Mutating a nanobody against a RelE/ParE family toxin

The starting design is a 125-residue nanobody modelled against a largely helical face of a type II toxin-antitoxin system RelE/ParE family toxin from Hyphomicrobium sp. Every structure and every verdict on binding here is computed, not measured.

Target sequence: MRIEFAAAAERELDEVVSYFEARRPGLGLAFAAEVASAVARIEQYPNARQSLSGGTRRCLLRKFEYGLVYQVRGDVATVYAVMHLRRRPTYWRSRLDTK

Starting nanobody: EVQLLESGGGLVQPGGSLRLSCAASGRTQRIFVMGWFRQAPGKGREFVATIIWSSAGAYYGDSVKGRFTISRDNSKNTAYLQMNSLRAEDTAVYYCAASTNILGLLTPNAKKFYWGQGTQVTVSS

Predicted starting complex, target first:
Amino acid sequence: MRIEFAAAAERELDEVVSYFEARRPGLGLAFAAEVASAVARIEQYPNARQSLSGGTRRCLLRKFEYGLVYQVRGDVATVYAVMHLRRRPTYWRSRLDTK
Amino acid sequence: EVQLLESGGGLVQPGGSLRLSCAASGRTQRIFVMGWFRQAPGKGREFVATIIWSSAGAYYGDSVKGRFTISRDNSKNTAYLQMNSLRAEDTAVYYCAASTNILGLLTPNAKKFYWGQGTQVTVSS
Repeated sequence: MRIEFAAAAERELDEVVSYFEARRPGLGLAFAAEVASAVARIEQYPNARQSLSGGTRRCLLRKFEYGLVYQVRGDVATVYAVMHLRRRPTYWRSRLDTK
Repeated sequence: EVQLLESGGGLVQPGGSLRLSCAASGRTQRIFVMGWFRQAPGKGREFVATIIWSSAGAYYGDSVKGRFTISRDNSKNTAYLQMNSLRAEDTAVYYCAASTNILGLLTPNAKKFYWGQGTQVTVSS
């Protein structure tokens, strides 16, 4: 299983890391480590997570109120959002219609 | 368009110290993160340490925690790796890396990193 990030999700990841680093040096790197752990779980068990509409799934982070929204096609899982769980659950849906 | 130049490697006895430098040049204003990786003979690259450029927030591999310290000097566009209490298993080529985003740290595909040429560190009696 290969993992990739859509451009919008790449930008969100950088933004969230920067946000946490502004609060405390090193906290953004802790967030990134939790994202890496979630990516490893998606890679190992791509279909084990809660299914969302549109063929998407969400993998929750353990230590942060965030989830990775992704879709599996073939042997590639594409992350479309690095989502704060208090945001509208569908704000990322237009990303599925673009690359 | 970012070039990285490592320096400071060499031969050192067990228990000794070395300080590596990595000077960045070119379009350095977009550097988000810098770090160090190392590769011993016959092994893959191992993560050593990383620093967020804006905040100086740092993160270390388990094998070097407590012995190595990463830092940076914004005015010189240079990251440093202070290596203390060196051991034979620290012998490797040390590579400086830089990225304009964090994703390169999260995936095995390091193609989005800029890499230096490496500097040899040898810890031997």

Numbering runs sequentially along each chain, with no antibody scheme. In the binder's CDR2, T50, I52 and Y59 gather around target L29, while I52 and S55 meet target E21, the serine through a hydrogen bond. F32 of CDR1 rests on target D14 and V17. In CDR3, I102 lies against target L13 and V17 and makes a backbone hydrogen bond to D14. Binder L103 covers target F5 and E10, binder L106 sits on target A32, V35 and A36, and binder K112 forms a salt bridge with target E10.

Variant 1 makes three mutations: A to T at position 58 in CDR2, and L to I at position 106 and T to L at position 107 in CDR3. Relative to the start, they seem to favor complex formation in the prediction. Binder I106 keeps the leucine's partners and adds target L13. Position 107, which had no stable contact, now reaches I3 and F5 on a target strand, while binder T58 only grazes the surface. Wider hydrophobic coverage plausibly helps, though no mutation is isolated. This becomes the incumbent, the design on which further mutations are made.

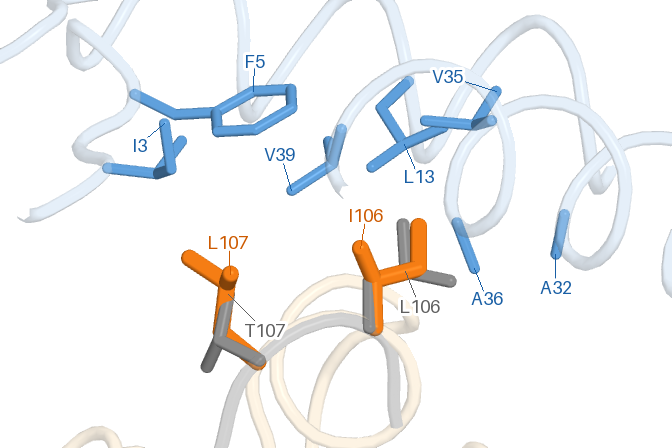
L to I at position 106 and T to L at position 107 near target I3, F5, L13 and V35, with old side chains gray, new ones orange and target residues blue. Each close-up shows one of several predicted models, with close polar atoms joined by dashes; the discussion ignores those that don't recur across predictions.

Variant 2 is G to S at position 57 in CDR2 with L to G at position 105 in CDR3. The predicted effect on binding is strongly detrimental. In the incumbent, G57 skims target E21, P25, G26 and L29, and binder L105 brushes target L29. The variant cannot be placed reliably, so there are no new contacts to explain the loss.

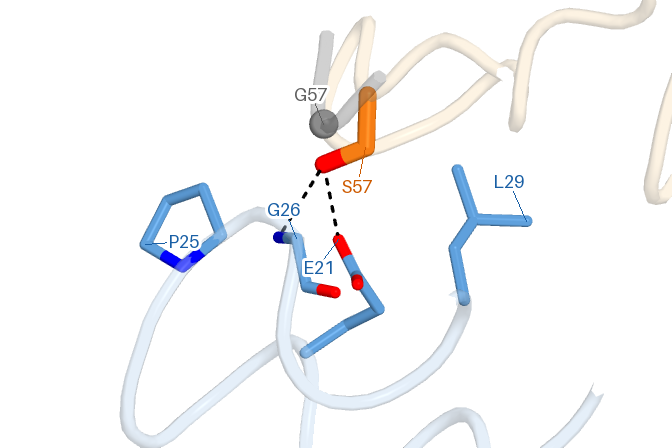
G to S at position 57, beside target E21, P25, G26 and L29.

Variant 3, F to Y at position 32 in CDR1, seems to enhance predicted affinity and is carried forward. The ring eases away from target V17, and binder I102 loses its packing and backbone hydrogen bond with target D14. A hydroxyl might suit a partly exposed site, but these contacts do not account for the gain.

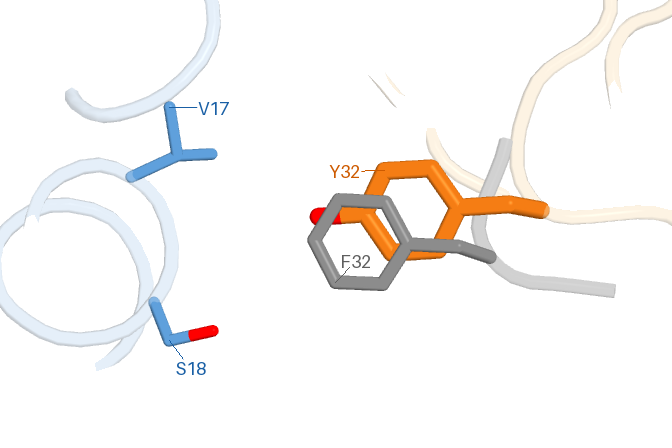
F to Y at position 32, near target V17 and S18.

Variant 4 combines I to L at position 51 in CDR2 with L to F at position 107. Direction of predicted binding: sharply downward. Either side chain at 51 only brushes target L29. Binder F107 keeps target I3 and F5 and extends to V39, so the added reach brings no net benefit in this pair. The incumbent stays.

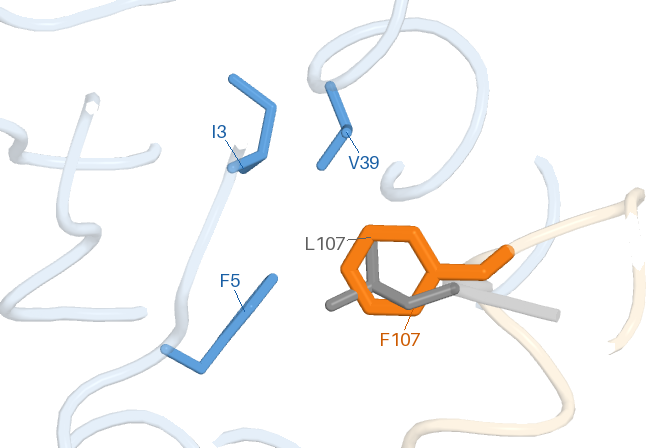
L to F at position 107, with target I3, F5 and V39.

Against the incumbent, variant 5, N to P at position 101 in CDR3, likely loses heavily on modelled binding. The asparagine hydrogen-bonds to target E10, whereas the proline variant has no dependable placement. Proline cannot donate that bond and also restricts the backbone, which may disturb the neighboring binder residues I102 and L103.

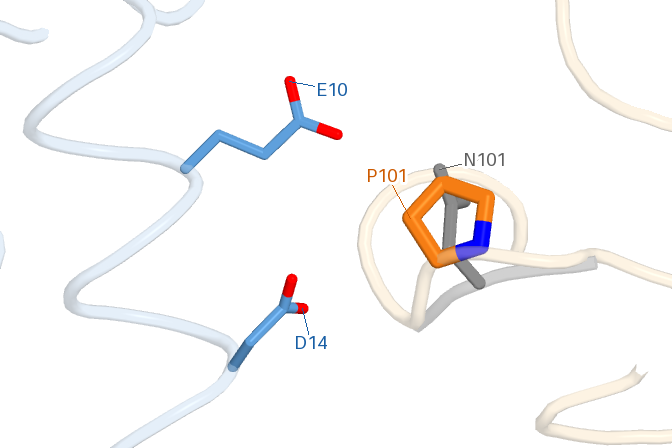
N to P at position 101, near target E10 and D14.

Relative to the incumbent, variant 6, L to F at position 103, is predicted to strongly disfavor complex formation. The ring meets the same target residues as the leucine, F5, E10 and L13, but binder N101 loses its hydrogen bond to target E10. A larger, flatter side chain may fit here only by unsettling the loop.

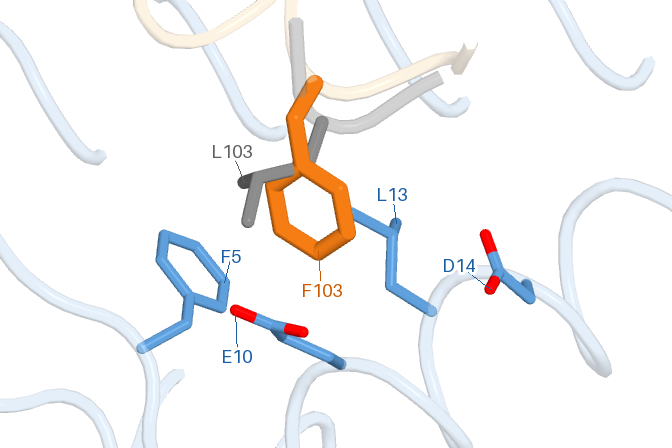
L to F at position 103, among target F5, E10, L13 and D14.

Variant 7 pairs Y to M at position 59 with I to W at position 102. The computed effect on binding is severely detrimental. Binder Y59 spans target L29, A30 and A33, of which methionine retains only L29. Binder W102 holds target L13 and V17 but exchanges A32 for the charged D14. Either reduced coverage at 59 or excess bulk at 102 could be responsible.

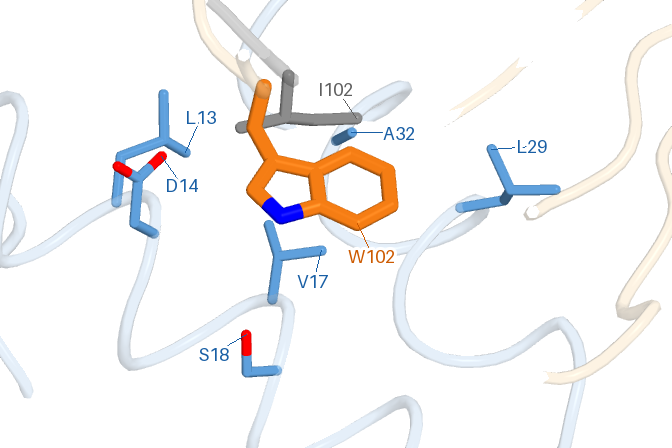
I to W at position 102, with target L13, D14, V17 and A32.

Variant 8, L to F at position 107 alone, seems to diminish predicted affinity greatly. The ring again adds target V39 to I3 and F5. Elsewhere, binder Y32 gains a hydrogen bond to target D14, and binder L105 settles onto target L29 and A32. However, binder I102 leaves target A32, and binder L103 leaves target L13. The ring may win these contacts at the expense of the central fit, and it could by itself account for variant 4.

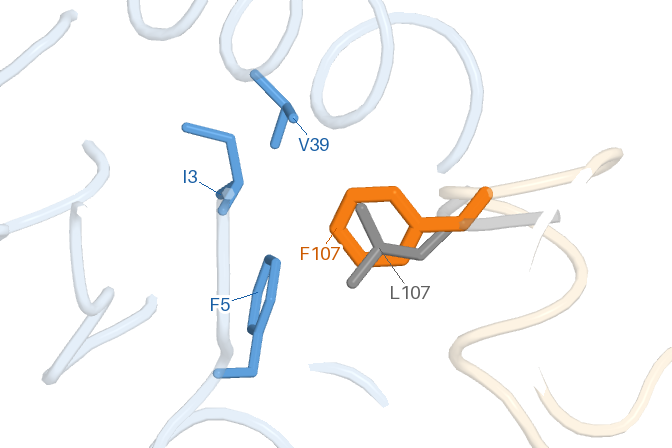
L to F at position 107, beside target I3, F5 and V39.

Variant 9 is I to L at position 102. Direction of expected binding: downward. Leucine keeps target L13 and V17 but drops A32, and the bond from binder N101 to target E10 disappears. Since the two side chains are isomers, shape is the likely issue: branching next to the backbone may seat the loop better. Isoleucine stays.

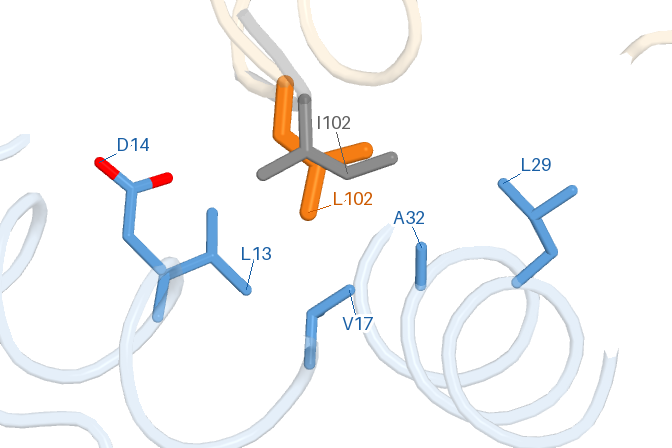
I to L at position 102, near target L13, V17 and A32.

Variant 10 brings G to S at position 57 together with I to V at position 106. Against the incumbent, it likely loses by a wide margin on predicted binding. Binder S57 replaces glancing contacts with a hydrogen bond to target E21, and binder V106 adds target F5 to the isoleucine's partners. Meanwhile, binder N101 and L103 lose target E10 and L13, respectively. Serine 57 is shared with variant 2, which makes it suspect, but neither variant isolates it.

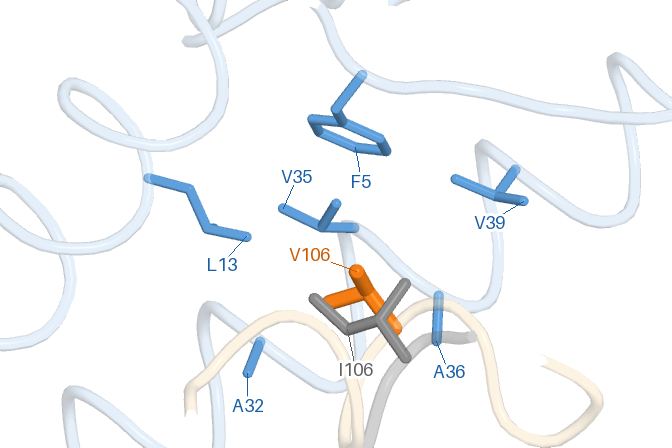
I to V at position 106, among target F5, L13, A32, V35 and A36.

Variant 11 has G to L at position 57, L to V at position 103 and L to F at position 105. Relative to the incumbent, the set seems to strongly disfavor the modelled complex. The nanobody shifts, with L57 resting on target P25 and F105 lacking any stable partner. Position 103 keeps target L13 but moves from F5 and E10 to D14 and V17. Binder I102 picks up target E21 as binder I52 and S55 let go of it, and the bond to target E10 is lost. The mutations appear to pull both loops out of register.

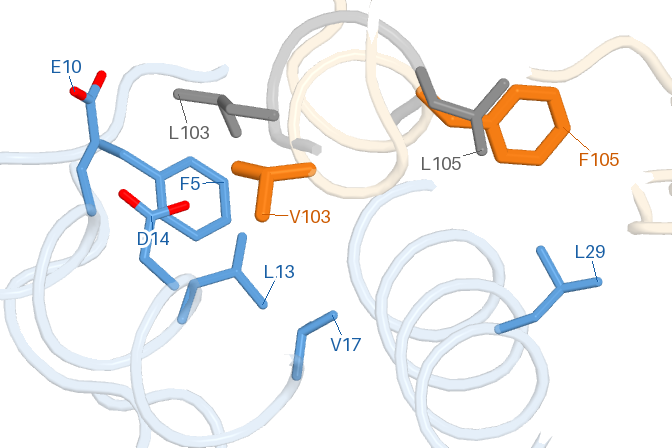
L to V at position 103 and L to F at position 105, with target F5, E10, L13, V17 and L29.

Variant 12 has G to I at position 57, I to V at position 102 and L to S at position 103. The effect on predicted binding is very unfavorable. The binder moves again: I57 meets target P25 and G26, V102 lies on target V17 and L29, and S103 leaves target F5 and E10 and hydrogen-bonds to D14. Binder Y59 gains hydrogen bonds to target E34 and K63, and framework F47 reaches target A33, but the bonds to target E21 and E10 break. New polar contacts apparently cannot make up for the original fit.

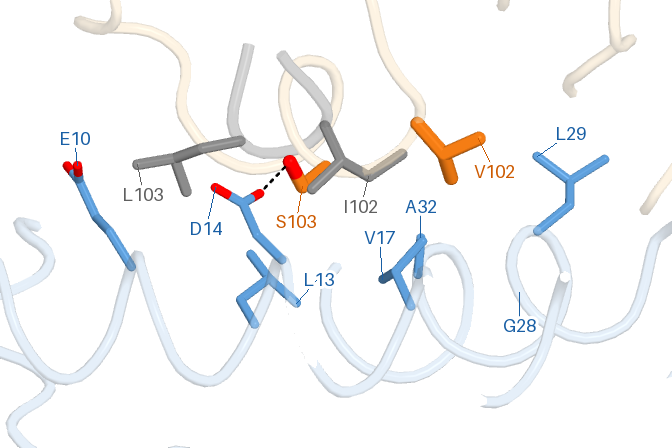
I to V at position 102 and L to S at position 103, near target L13, D14, V17 and L29.

Variant 13, N to T at position 101 with K to R at position 112, seems to enhance computed affinity and becomes the incumbent. Binder T101 only grazes target E10, giving up the asparagine's hydrogen bond. Binder K112 no longer held its starting salt bridge to that glutamate, and R112 restores it. Arginine's long reach and broad charged group may make it the better partner, although the two mutations are not separated.

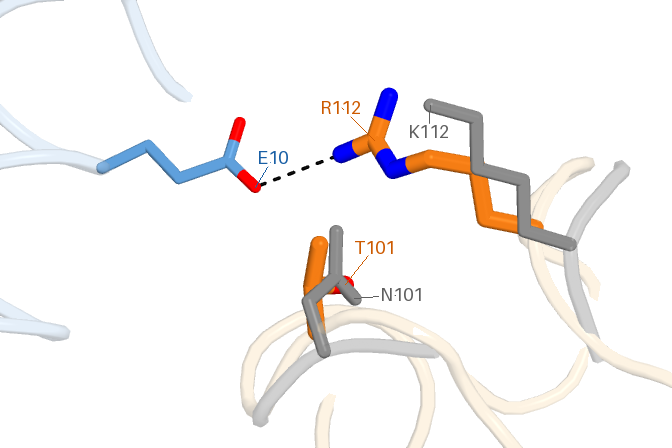
N to T at position 101 and K to R at position 112, with target E10.

Variant 14 is V to A at position 33 in CDR1. Direction of predicted binding: upward, and the alanine is kept. Neither residue makes a lasting contact with the target, so the contacts offer no explanation. An indirect effect on how the binder's loops settle is possible.

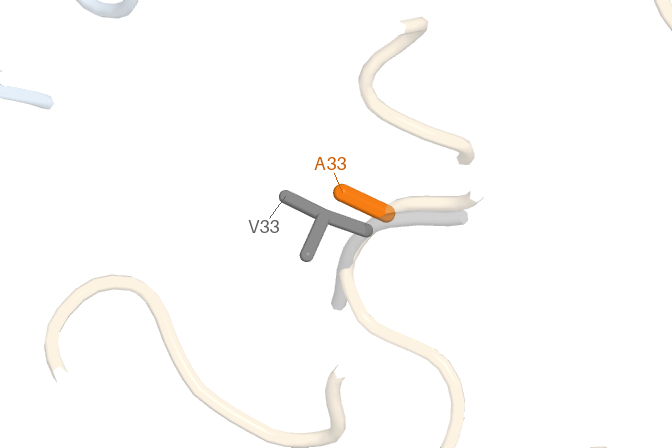
V to A at position 33, with no target residue close enough to draw.

Against the incumbent, variant 15, L to R at position 103, likely loses badly on modelled binding. Arginine forms a salt bridge with target E10 but abandons F5 and L13, while binder S55 adds packing against target E21. With binder R112 already paired to target E10 in the incumbent, a second charge is probably a poor trade for hydrophobic burial.

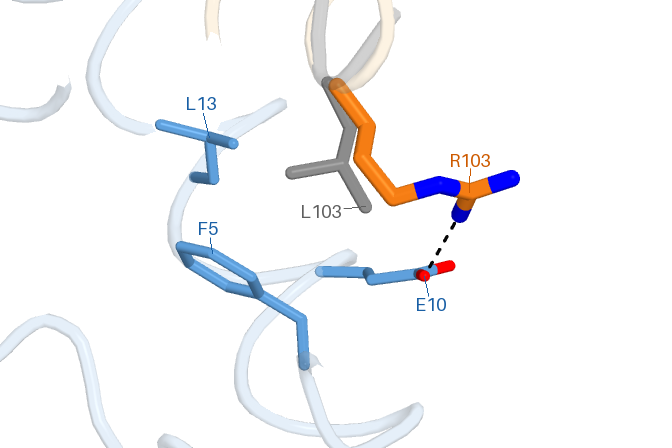
L to R at position 103, beside target F5, E10 and L13.

Relative to the incumbent, variant 16, G to R at position 57, is expected to strongly disfavor complex formation. Glycine lies close to target E21, P25, G26 and L29, and no trustworthy arrangement emerges with arginine. Limited room beside this target loop, or a backbone shape that needs glycine, would fit this result and the losses involving serine, leucine and isoleucine here.

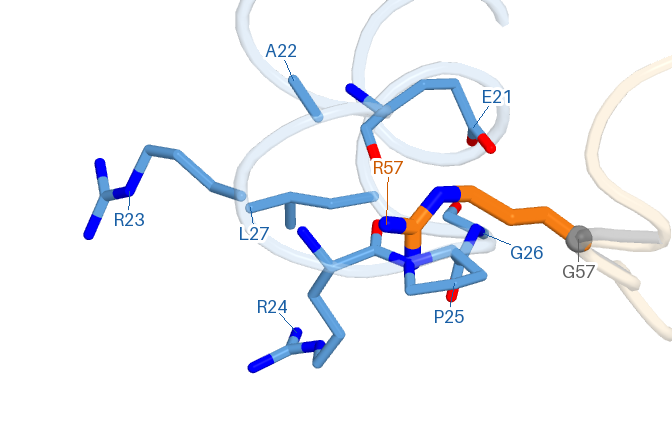
G to R at position 57, laid onto the earlier design's pose, near target E21, R24, P25 and G26.

Variant 17 combines Y to F at position 59 with L to H at position 107. The predicted effect on binding is strongly detrimental. Binder F59 preserves the tyrosine's contacts with target L29, A30 and A33. Binder H107 stays against target I3 and hydrogen-bonds to its backbone but loses F5, and the salt bridge from binder R112 to target E10 goes too. The contacts point toward the polar histidine on a hydrophobic patch, without excluding a role for the missing hydroxyl.

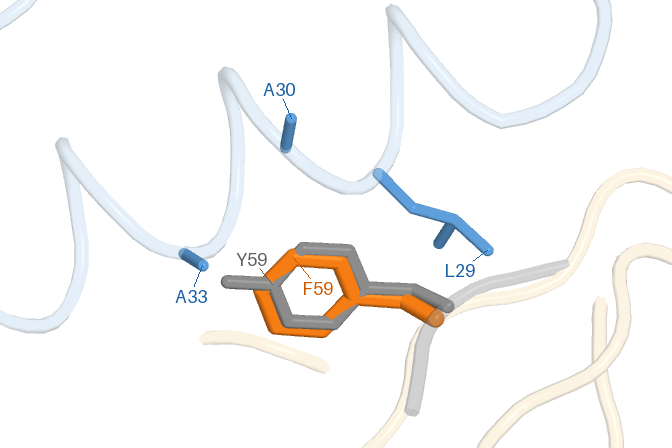
Y to F at position 59, with target L29, A30 and A33.

The best design is variant 14, which has a confidently modelled interface and is predicted to bind far better than the start. It carries Y32, A33, T58, T101, I106, L107 and R112 as its changes.

Final nanobody: EVQLLESGGGLVQPGGSLRLSCAASGRTQRIYAMGWFRQAPGKGREFVATIIWSSAGTYYGDSVKGRFTISRDNSKNTAYLQMNSLRAEDTAVYYCAASTTILGLILPNAKRFYWGQGTQVTVSS

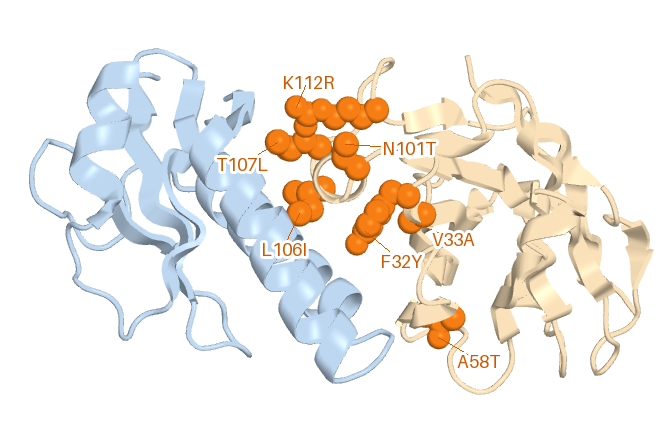
The final complex, with the target pale blue, the binder pale orange and side chains that differ from the start as orange spheres.

The predictions favor a CDR3 that covers the target's hydrophobic surface with branched aliphatic side chains: I102 on target L13 and V17, L103 on target F5, E10 and L13, I106 on target L13, A32, V35 and A36, and L107 on target I3 and F5. Beside this patch, they favor binder R112 paired with target E10, in company with binder T101. In CDR2, the favored design keeps T50, I52 and an aromatic Y59 around target L29, a hydrogen bond from S55 to target E21, and glycine at 57. In CDR1, tyrosine at 32 and alanine at 33 help for reasons the contacts do not show.

The predictions argue against phenylalanine at binder positions 103 or 107, arginine at 57 or 103, proline at 101 and even leucine at 102. They give no reward for an extra hydrogen bond or salt bridge in variants that give up hydrophobic packing on target F5 or L13.